Scientist: The surface in question is a group of helices and a neighbouring strand and tail on a PIN domain nuclease from Slackia. A nanobody covers it, numbered sequentially along its chain.

The target is MRLLLDTNALIDLFGRRQLFFADCERLMLMRLFGDAELWTSAKSYTDVFYVLKKPLGSEAVQRMFSKSMEYLNVCSIDGADIARAASLEWPDFEDCLVSVAAEKIKADYILTRDVRGFSASKIPACSATEFFEEYGRSKGVFYDVEG

The starting binder is QVQLVESGGGLVQPGGSLRLSCAASGSTGIAWPMGWYRQAPGKQRELVAHIDYYGFEEYADSVKGRFTISRDNAKNTVYLQMNSLKPEDTAVYYCNERTLNRRVGGGSGGGPYTSWGQGTQVTVSS

Co-folded model of the target and the binder:
Amino acid sequence: MRLLLDTNALIDLFGRRQLFFADCERLMLMRLFGDAELWTSAKSYTDVFYVLKKPLGSEAVQRMFSKSMEYLNVCSIDGADIARAASLEWPDFEDCLVSVAAEKIKADYILTRDVRGFSASKIPACSATEFFEEYGRSKGVFYDVEG
Amino acid sequence: QVQLVESGGGLVQPGGSLRLSCAASGSTGIAWPMGWYRQAPGKQRELVAHIDYYGFEEYADSVKGRFTISRDNAKNTVYLQMNSLKPEDTAVYYCNERTLNRRVGGGSGGGPYTSWGQGTQVTVSS
């Protein structure tokens, strides 16, 4: 199973947002046990840097990026991806490009807090919370990260 | 069951350096949240440094710029490099690990829980 994290999911991960950190730990357990591969797009890294460089510092954010190569697979973005995303004419071009990346890697899901932004995506989108609730219901697998 | 073994403690002069090691056995072999804590006589155990699965490092203000936490995933070992040691750094140093759990079916998991090592003594004295 391949899960593509959108830009906001990465901001939550690297920014250590308390409200979403339990789901980030569940994703790491899911990866650890071989239940899923975690993916994101190369485009999202530039957005994360722009958002996080001021509160965390450029050097710290770049160290986090370097370490993320150990646990995230990164989908390249090229000129053909831009052309395809532009031709789809979504209201939000950035979300469209994330959806194009999800198609390239044959992702099973896009993990996002803004499911509506992906309503036209061929790859289904859901929140991490919704994903783990449904995965537990359908597969009978649970990741205990809260004590 | 995860077992944690600290090593590298000892007696050192002020301004000296030590490197502590915490080896985890019985673990799954990936990086997860690990931390170093210390307890001086008559004081409560306090956080010194923490490293999470994503590689985010956190330090107590009293050690920032002097101590560095690092992790070797291949050896399941976390290190604490302690430079410019001061007498107030004298304590028993403990490592910990938070154990996370995957369950199949409706059964109860065995975690999460925190595992602690036995500790290693660091003494900074002239």
């Amino acid at each position: 199973m391949r899960l593509l994290l959108d830009t906001n999911a990465l901001i939550d991960l690297f920014g250590r947002r308390q409200l979403f950190f339990a789901d980030c730990e569940r994703l790491m357990l899911m990866r650890l046990f071989g239940d899923a591969e975690l993916w994101t797009s190369a485009k999202s890294y530039t957005d994360v840097f722009y958002v996080l460089k001021k509160p965390l510092g450029s050097e710290a954010v770049q160290r986090m990026f370097s370490k993320s190569m150990e646990y995230l697979n990164v989908c390249s973005i090229d000129g053909a991806d831009i052309a395809r995303a532009a031709s789809l004419e979504w209201p939000d071009f950035e979300d469209c490009l994330v959806s194009v990346a999800a198609e390239k890697i044959k992702a099973d899901y896009i993990l996002t807090r803004d499911v509506r932004g992906f309503s036209a995506s061929k790859i289904p989108a859901c929140s991490a919370t919704e994903f783990f609730e449904e995965y537990g219901r359908s597969k009978g697998v649970f990741y205990d990260v809260e004590g | 069951q995860v077992q944690l073994v600290e090593s590298g403690g000892g007696l050192v002069q002020p301004g000296g350096s030590l490197r502590l090691s915490c080896a985890a056995s019985g673990s799954t072999g990936i990086a997860w949240p690990m931390g170093w804590y210390r307890q001086a006589p008559g004081k409560q155990r306090e956080l010194v440094a923490h490293i999470d699965y994503y590689g985010f490092e956190e330090y107590a203000d009293s050690v920032k710029g002097r101590f560095t936490i690092s992790r070797d995933n291949a050896k399941n070992t976390v290190y604490l490099q302690m430079n410019s040691l001061k007498p107030e750094d004298t304590a028993v140093y403990y490592c910990n690990e938070r154990t996370l759990n995957r369950r199949v079916g409706g059964g109860s998991g065995g975690g999460p829980y925190t595992s602690w090592g036995q500790g290693t003594q660091v003494t900074v004295s002239s």

Colleague: Every structure here, and every gain, loss or tie, is computed rather than measured. The binder's CDR2 meets the helices, while CDR3 runs beside target residues G140 to G147.

Scientist: Would a candidate with Y54F and N101R lose its grip?

Colleague: No, its predicted grip tightens, making it the incumbent. In CDR2, F54 gives up a hydrogen bond to the target's C24 backbone but adds F21 to its hydrophobic neighbours, which may suit a ring without a hydroxyl. R101 keeps the backbone bond to target D144. Either swap could be responsible.

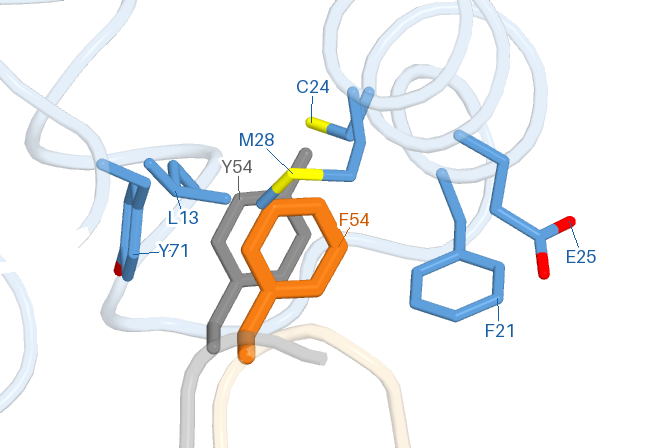
Y54F beside target L13, F21, M28 and Y71, with the old side chain gray, the new orange and target residues blue. Dashes in these pictures mark polar contacts in a single prediction; a bond that most other predictions lack is treated as absent in the text.

Scientist: Where does F54W with F56H and P112S stand against the incumbent?

Colleague: Behind it in predicted binding. W54 keeps the old contacts, but H56 loses target F14 and M64, and S112 lets go of the tail. Lost nonpolar contact is a plausible cause.

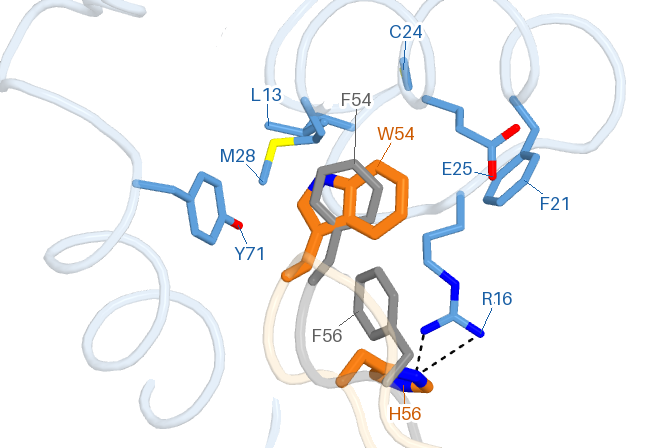
F54W and F56H with target L13, R16, F21 and M28.

Scientist: Would I regret ordering T99S?

Colleague: Not really; predicted binding is about unchanged. Neither side chain at this CDR3 position engages the target consistently. The incumbent stays.

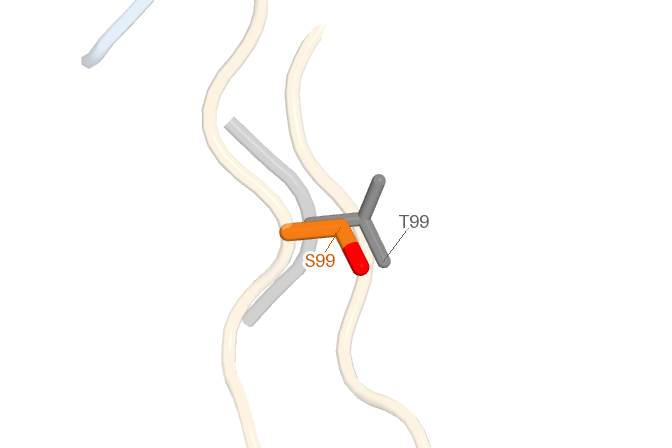
T99S, with no target residue near enough to draw.

Scientist: Is R98Y with T114Y harmful or helpful?

Colleague: Harmful, by prediction. Y98 hydrogen-bonds to target E146 but forfeits arginine's salt bridge to E25, and Y114 finds no lasting partner. Neither is kept.

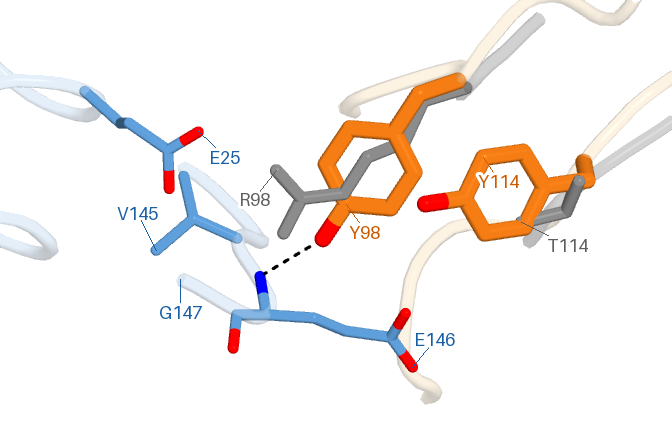
R98Y and T114Y with target E25, V145 and E146.

Scientist: Should I expect a boost from R98Y, L100A and V104T?

Colleague: Yes, a boost is predicted, and all three carry forward. Here Y98 reaches both target E25 and E146. A100 still touches L29 but releases V145, and T104 only grazes the strand, as valine did. The smaller alanine may give tyrosine room, though nothing isolates that.

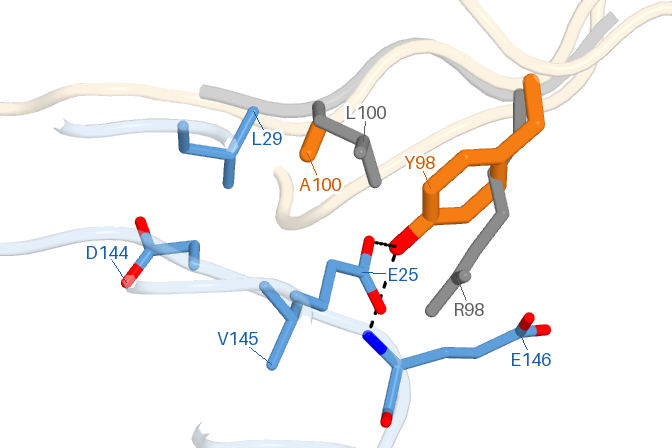
R98Y and L100A with target E25, L29, V145 and E146.

Scientist: Do P33G, E58K and T114Y strengthen the hold?

Colleague: Yes, the modelled hold strengthens, giving a new incumbent. Y114 now lies against target E146 and hydrogen-bonds to it. G33 in CDR1 just brushes E146, and K58 stays clear of the target. Glycine may let the loops settle differently, but the credit belongs to the set.

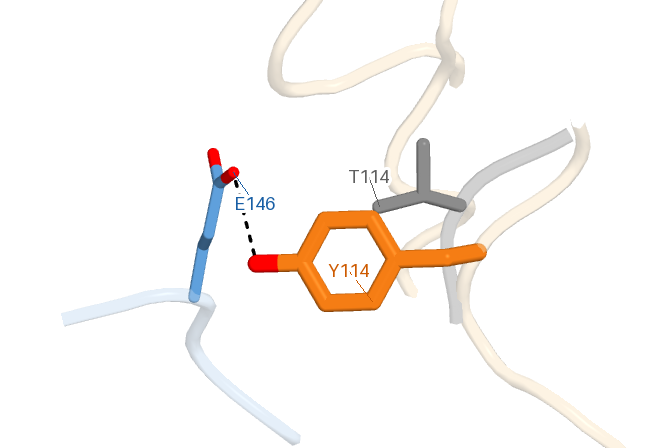
T114Y beside target E146.

Scientist: Would A100E loosen the grip?

Colleague: Yes, the predicted grip loosens sharply. Glutamate keeps alanine's contact with target L29 but brings a negative charge close to E25. Repulsion in a partly hydrophobic spot probably explains it.

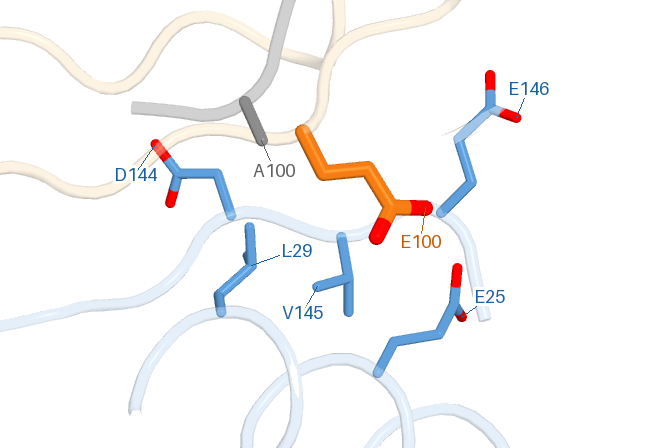
A100E among target E25, L29 and V145.

Scientist: Where do I30W, Y98N and Y113T leave us?

Colleague: Far behind the incumbent in the predictions. W30 loses target L29. N98 bonds to E146 but drops tyrosine's bonds to the D144 and V145 backbone, and T113 abandons D144. Removing two rings from the tail is probably costly.

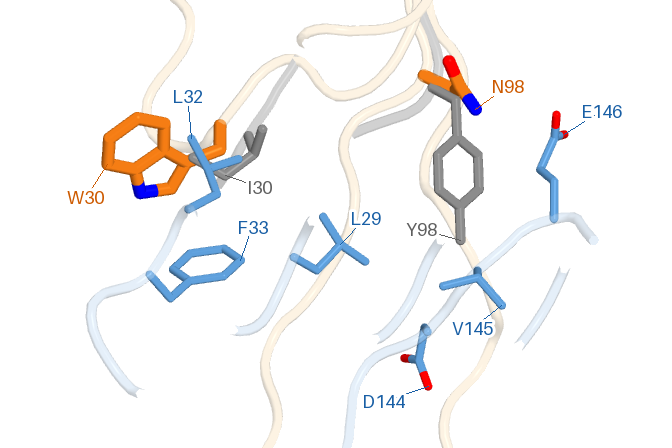
I30W and Y98N with target L29, L32, F33 and D144 to E146.

Scientist: Would I regret G29Y with Y98R?

Colleague: Probably; computed binding gets much worse. R98 recovers the salt bridge to target E25 but surrenders tyrosine's hold on the tail, while Y29 loses even glycine's faint touch on F33. The bridge seems insufficient compensation.

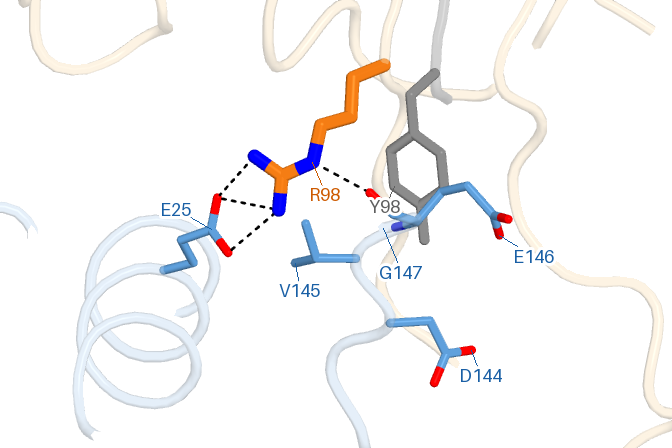
Y98R with target E25 and D144 to G147.

Scientist: Do W32S, R103I and Y114I help or harm?

Colleague: They harm predicted binding. S32 trades tryptophan's broad helix contact for a hydrogen bond to target E146. I103 keeps the backbone bond to F142 but loses the D144 salt bridge, and I114 leaves E146. Any of these could matter.

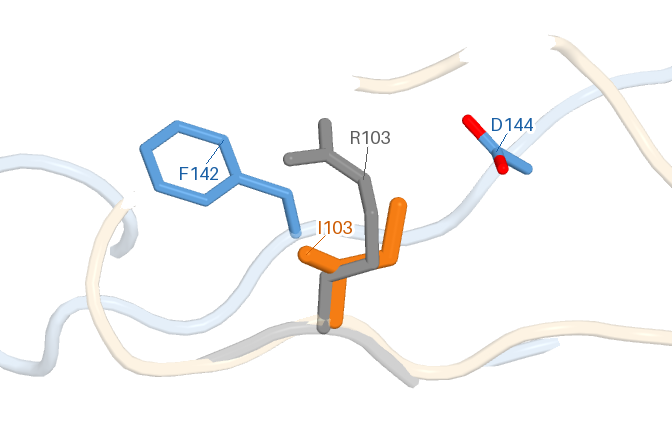
R103I beside target F142 and D144.

Scientist: Should F54Y, Y98R and R101N boost binding?

Colleague: No, expect a steep decline. These restore three starting residues. Y54 bonds to target R31 but leaves L13, F21 and C24, and R98 again stops resting on V145 and E146. N101's added bonds to D144 apparently cannot make up for that.

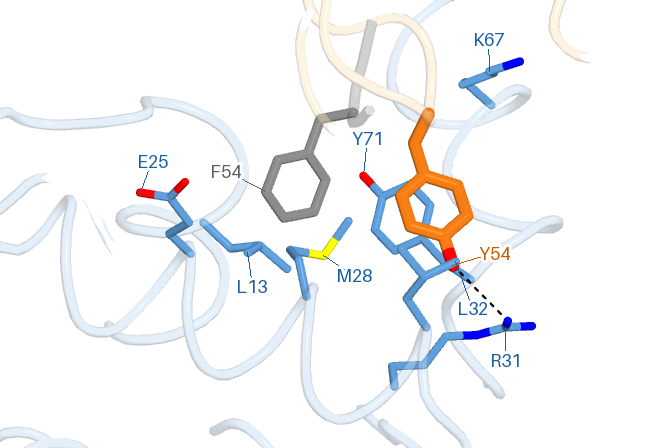
F54Y with target L13, M28, R31 and Y71.

Scientist: Does G33F with F54M strengthen the hold?

Colleague: No, the modelled hold is much weaker. M54 keeps most of phenylalanine's neighbours, losing target C24. The binder's F33 gains no partner, and its H50 loses a bond to target E146. Bulk at 33 might disturb the loops, though neither swap is tested alone.

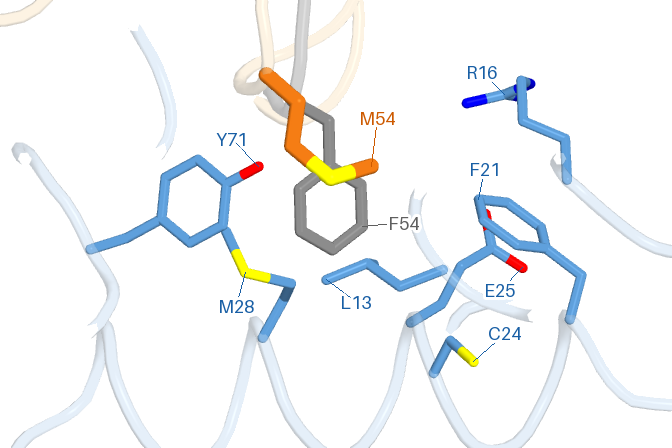
F54M among target L13, F21, C24, M28 and Y71.

Scientist: Would R102F, T104S and Y114V lose grip?

Colleague: Yes, the predicted loss is large, and the binder has no reliable placement, so new contacts can't be read. R102 had lain against target F33, V141 and Y143 while pairing with D35. Phenylalanine cannot supply that charge, and valine cannot copy Y114's hydrogen bond.

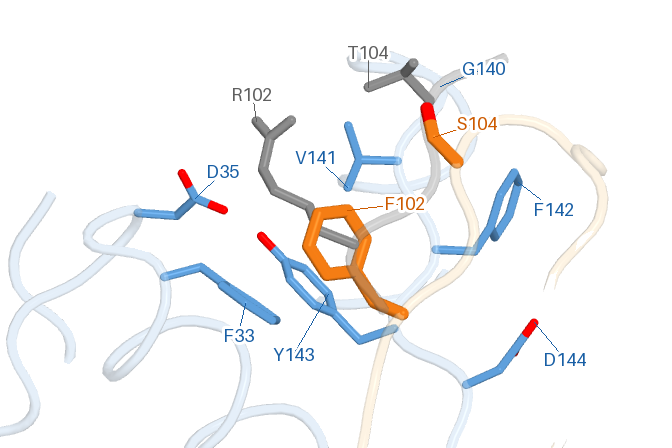
R102F and T104S with target F33, D35, V141 and Y143.

Scientist: How do F56W, R103W and Y113R compare with the incumbent?

Colleague: They fall behind in predicted binding, and the binder shifts position. W56 loses target F14 and M64, W103 loses the D144 salt bridge, and R113 moves from D144 to E146 and G147. Both departures from D144 may count.

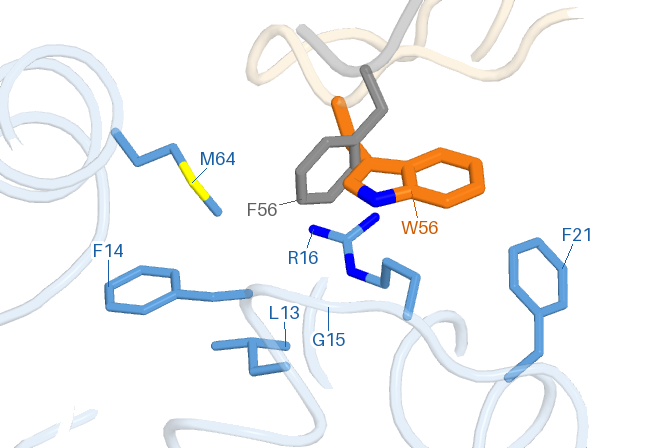
F56W with target F14, R16, F21 and M64.

Scientist: Is G29S an order I'd regret?

Colleague: No, it improves predicted binding and becomes the incumbent. Glycine skimmed target F33, and serine has no persistent partner, so its own contacts don't explain the gain. The effect may be indirect, since binder H50, F54 and F56 gain contacts while I30 and Y53 lose some.

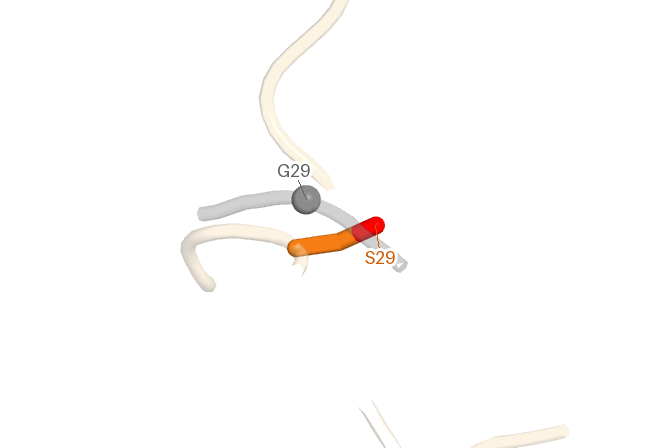
G29S, with the old binder laid onto the new pose and no target residue near enough to draw.

Scientist: Are R102Y, R103W and Y114K harmful or helpful?

Colleague: Very harmful, by prediction, and again no trustworthy pose emerges. The swaps remove the arginines that paired with target D35 and D144, plus the ring on E146. Those losses are plausible causes but can't be separated.

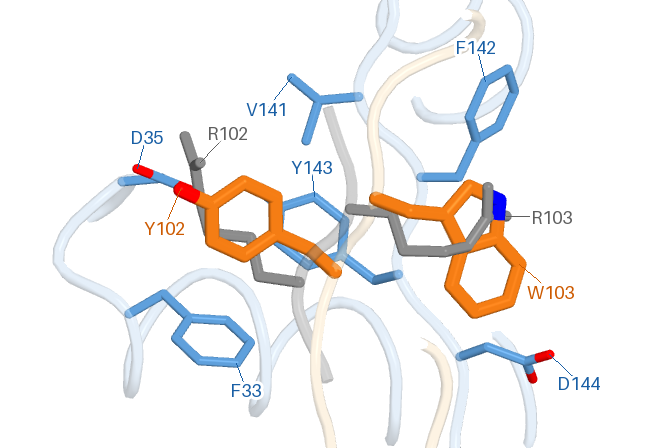
R102Y and R103W with target F33, D35, F142 and D144.

Scientist: Should I expect a boost from R103K?

Colleague: No, expect a large decline. Lysine keeps the backbone bond to target F142 and the D144 salt bridge, but no longer nestles against either residue. Binder H50 and Y98 also lose bonds to the tail. Arginine's flat guanidinium may matter beyond its charge, though the contacts don't fully explain so large a drop.

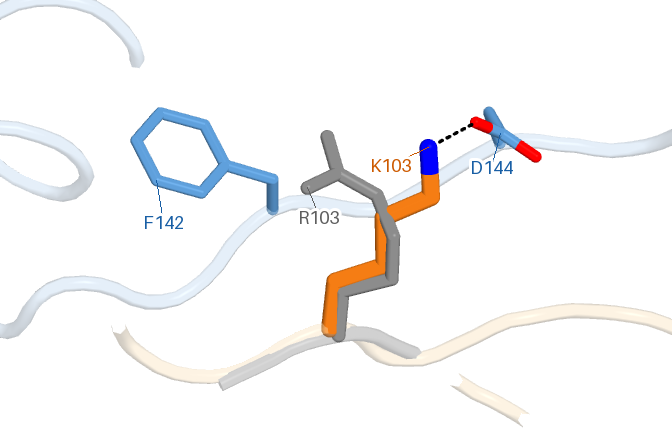
R103K beside target F142 and D144.

Scientist: Does D52N with G110S strengthen binding?

Colleague: Yes, predicted binding strengthens, and both are kept. N52 grazes target M28, where aspartate had no regular contact, and position 110 stays off the target. Binder F56 gains F21 and M28. Removing a charge beside that hydrophobic patch may help, but neither swap is isolated.

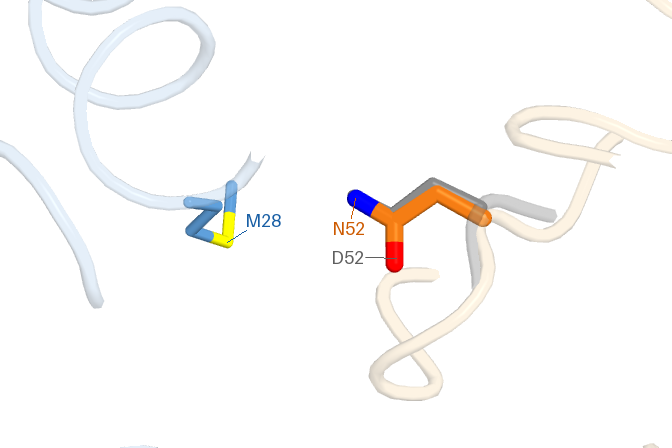
D52N near target M28.

Scientist: Which design comes out best overall?

Colleague: That last candidate, predicted to bind far better than the start, with a confidently modelled interface. It carries G29S, P33G, D52N, Y54F, E58K, R98Y, L100A, N101R, V104T, G110S and T114Y.

Its sequence is QVQLVESGGGLVQPGGSLRLSCAASGSTSIAWGMGWYRQAPGKQRELVAHINYFGFEKYADSVKGRFTISRDNAKNTVYLQMNSLKPEDTAVYYCNEYTARRRTGGGSGSGPYYSWGQGTQVTVSS

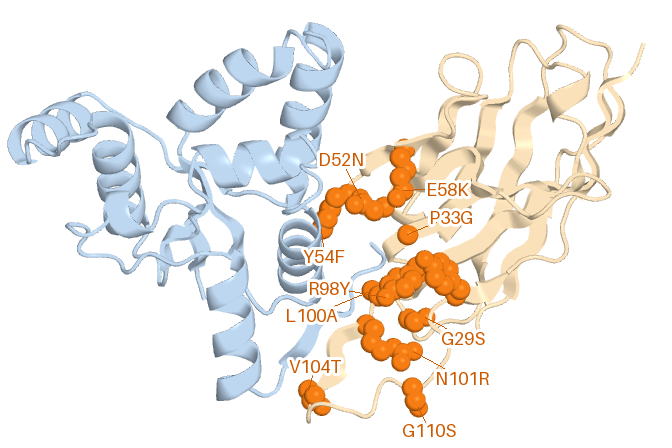
The final complex, with the target pale blue, the binder pale orange and side chains that differ from the start as orange spheres.

Scientist: So what does this target want from a binder?

Colleague: The predictions favor aromatic side chains against the helices: binder W32 over target M28, L29 and L32, and phenylalanines at 54 and 56 around M28 and Y71. They favor CDR3 backbone bonds along target G140 to D144, with arginines at 102 and 103 pairing with D35 and D144. On the acidic tail, they favor tyrosines at 98, 113 and 114, which offer both a ring and a hydrogen bond. Small residues at 29, 33 and 100 accompany the best designs.

Many of these preferences rest on grouped swaps. The clearest warnings come from single ones: avoid glutamate at binder position 100, near target E25, and don't assume lysine can stand in for arginine at 103.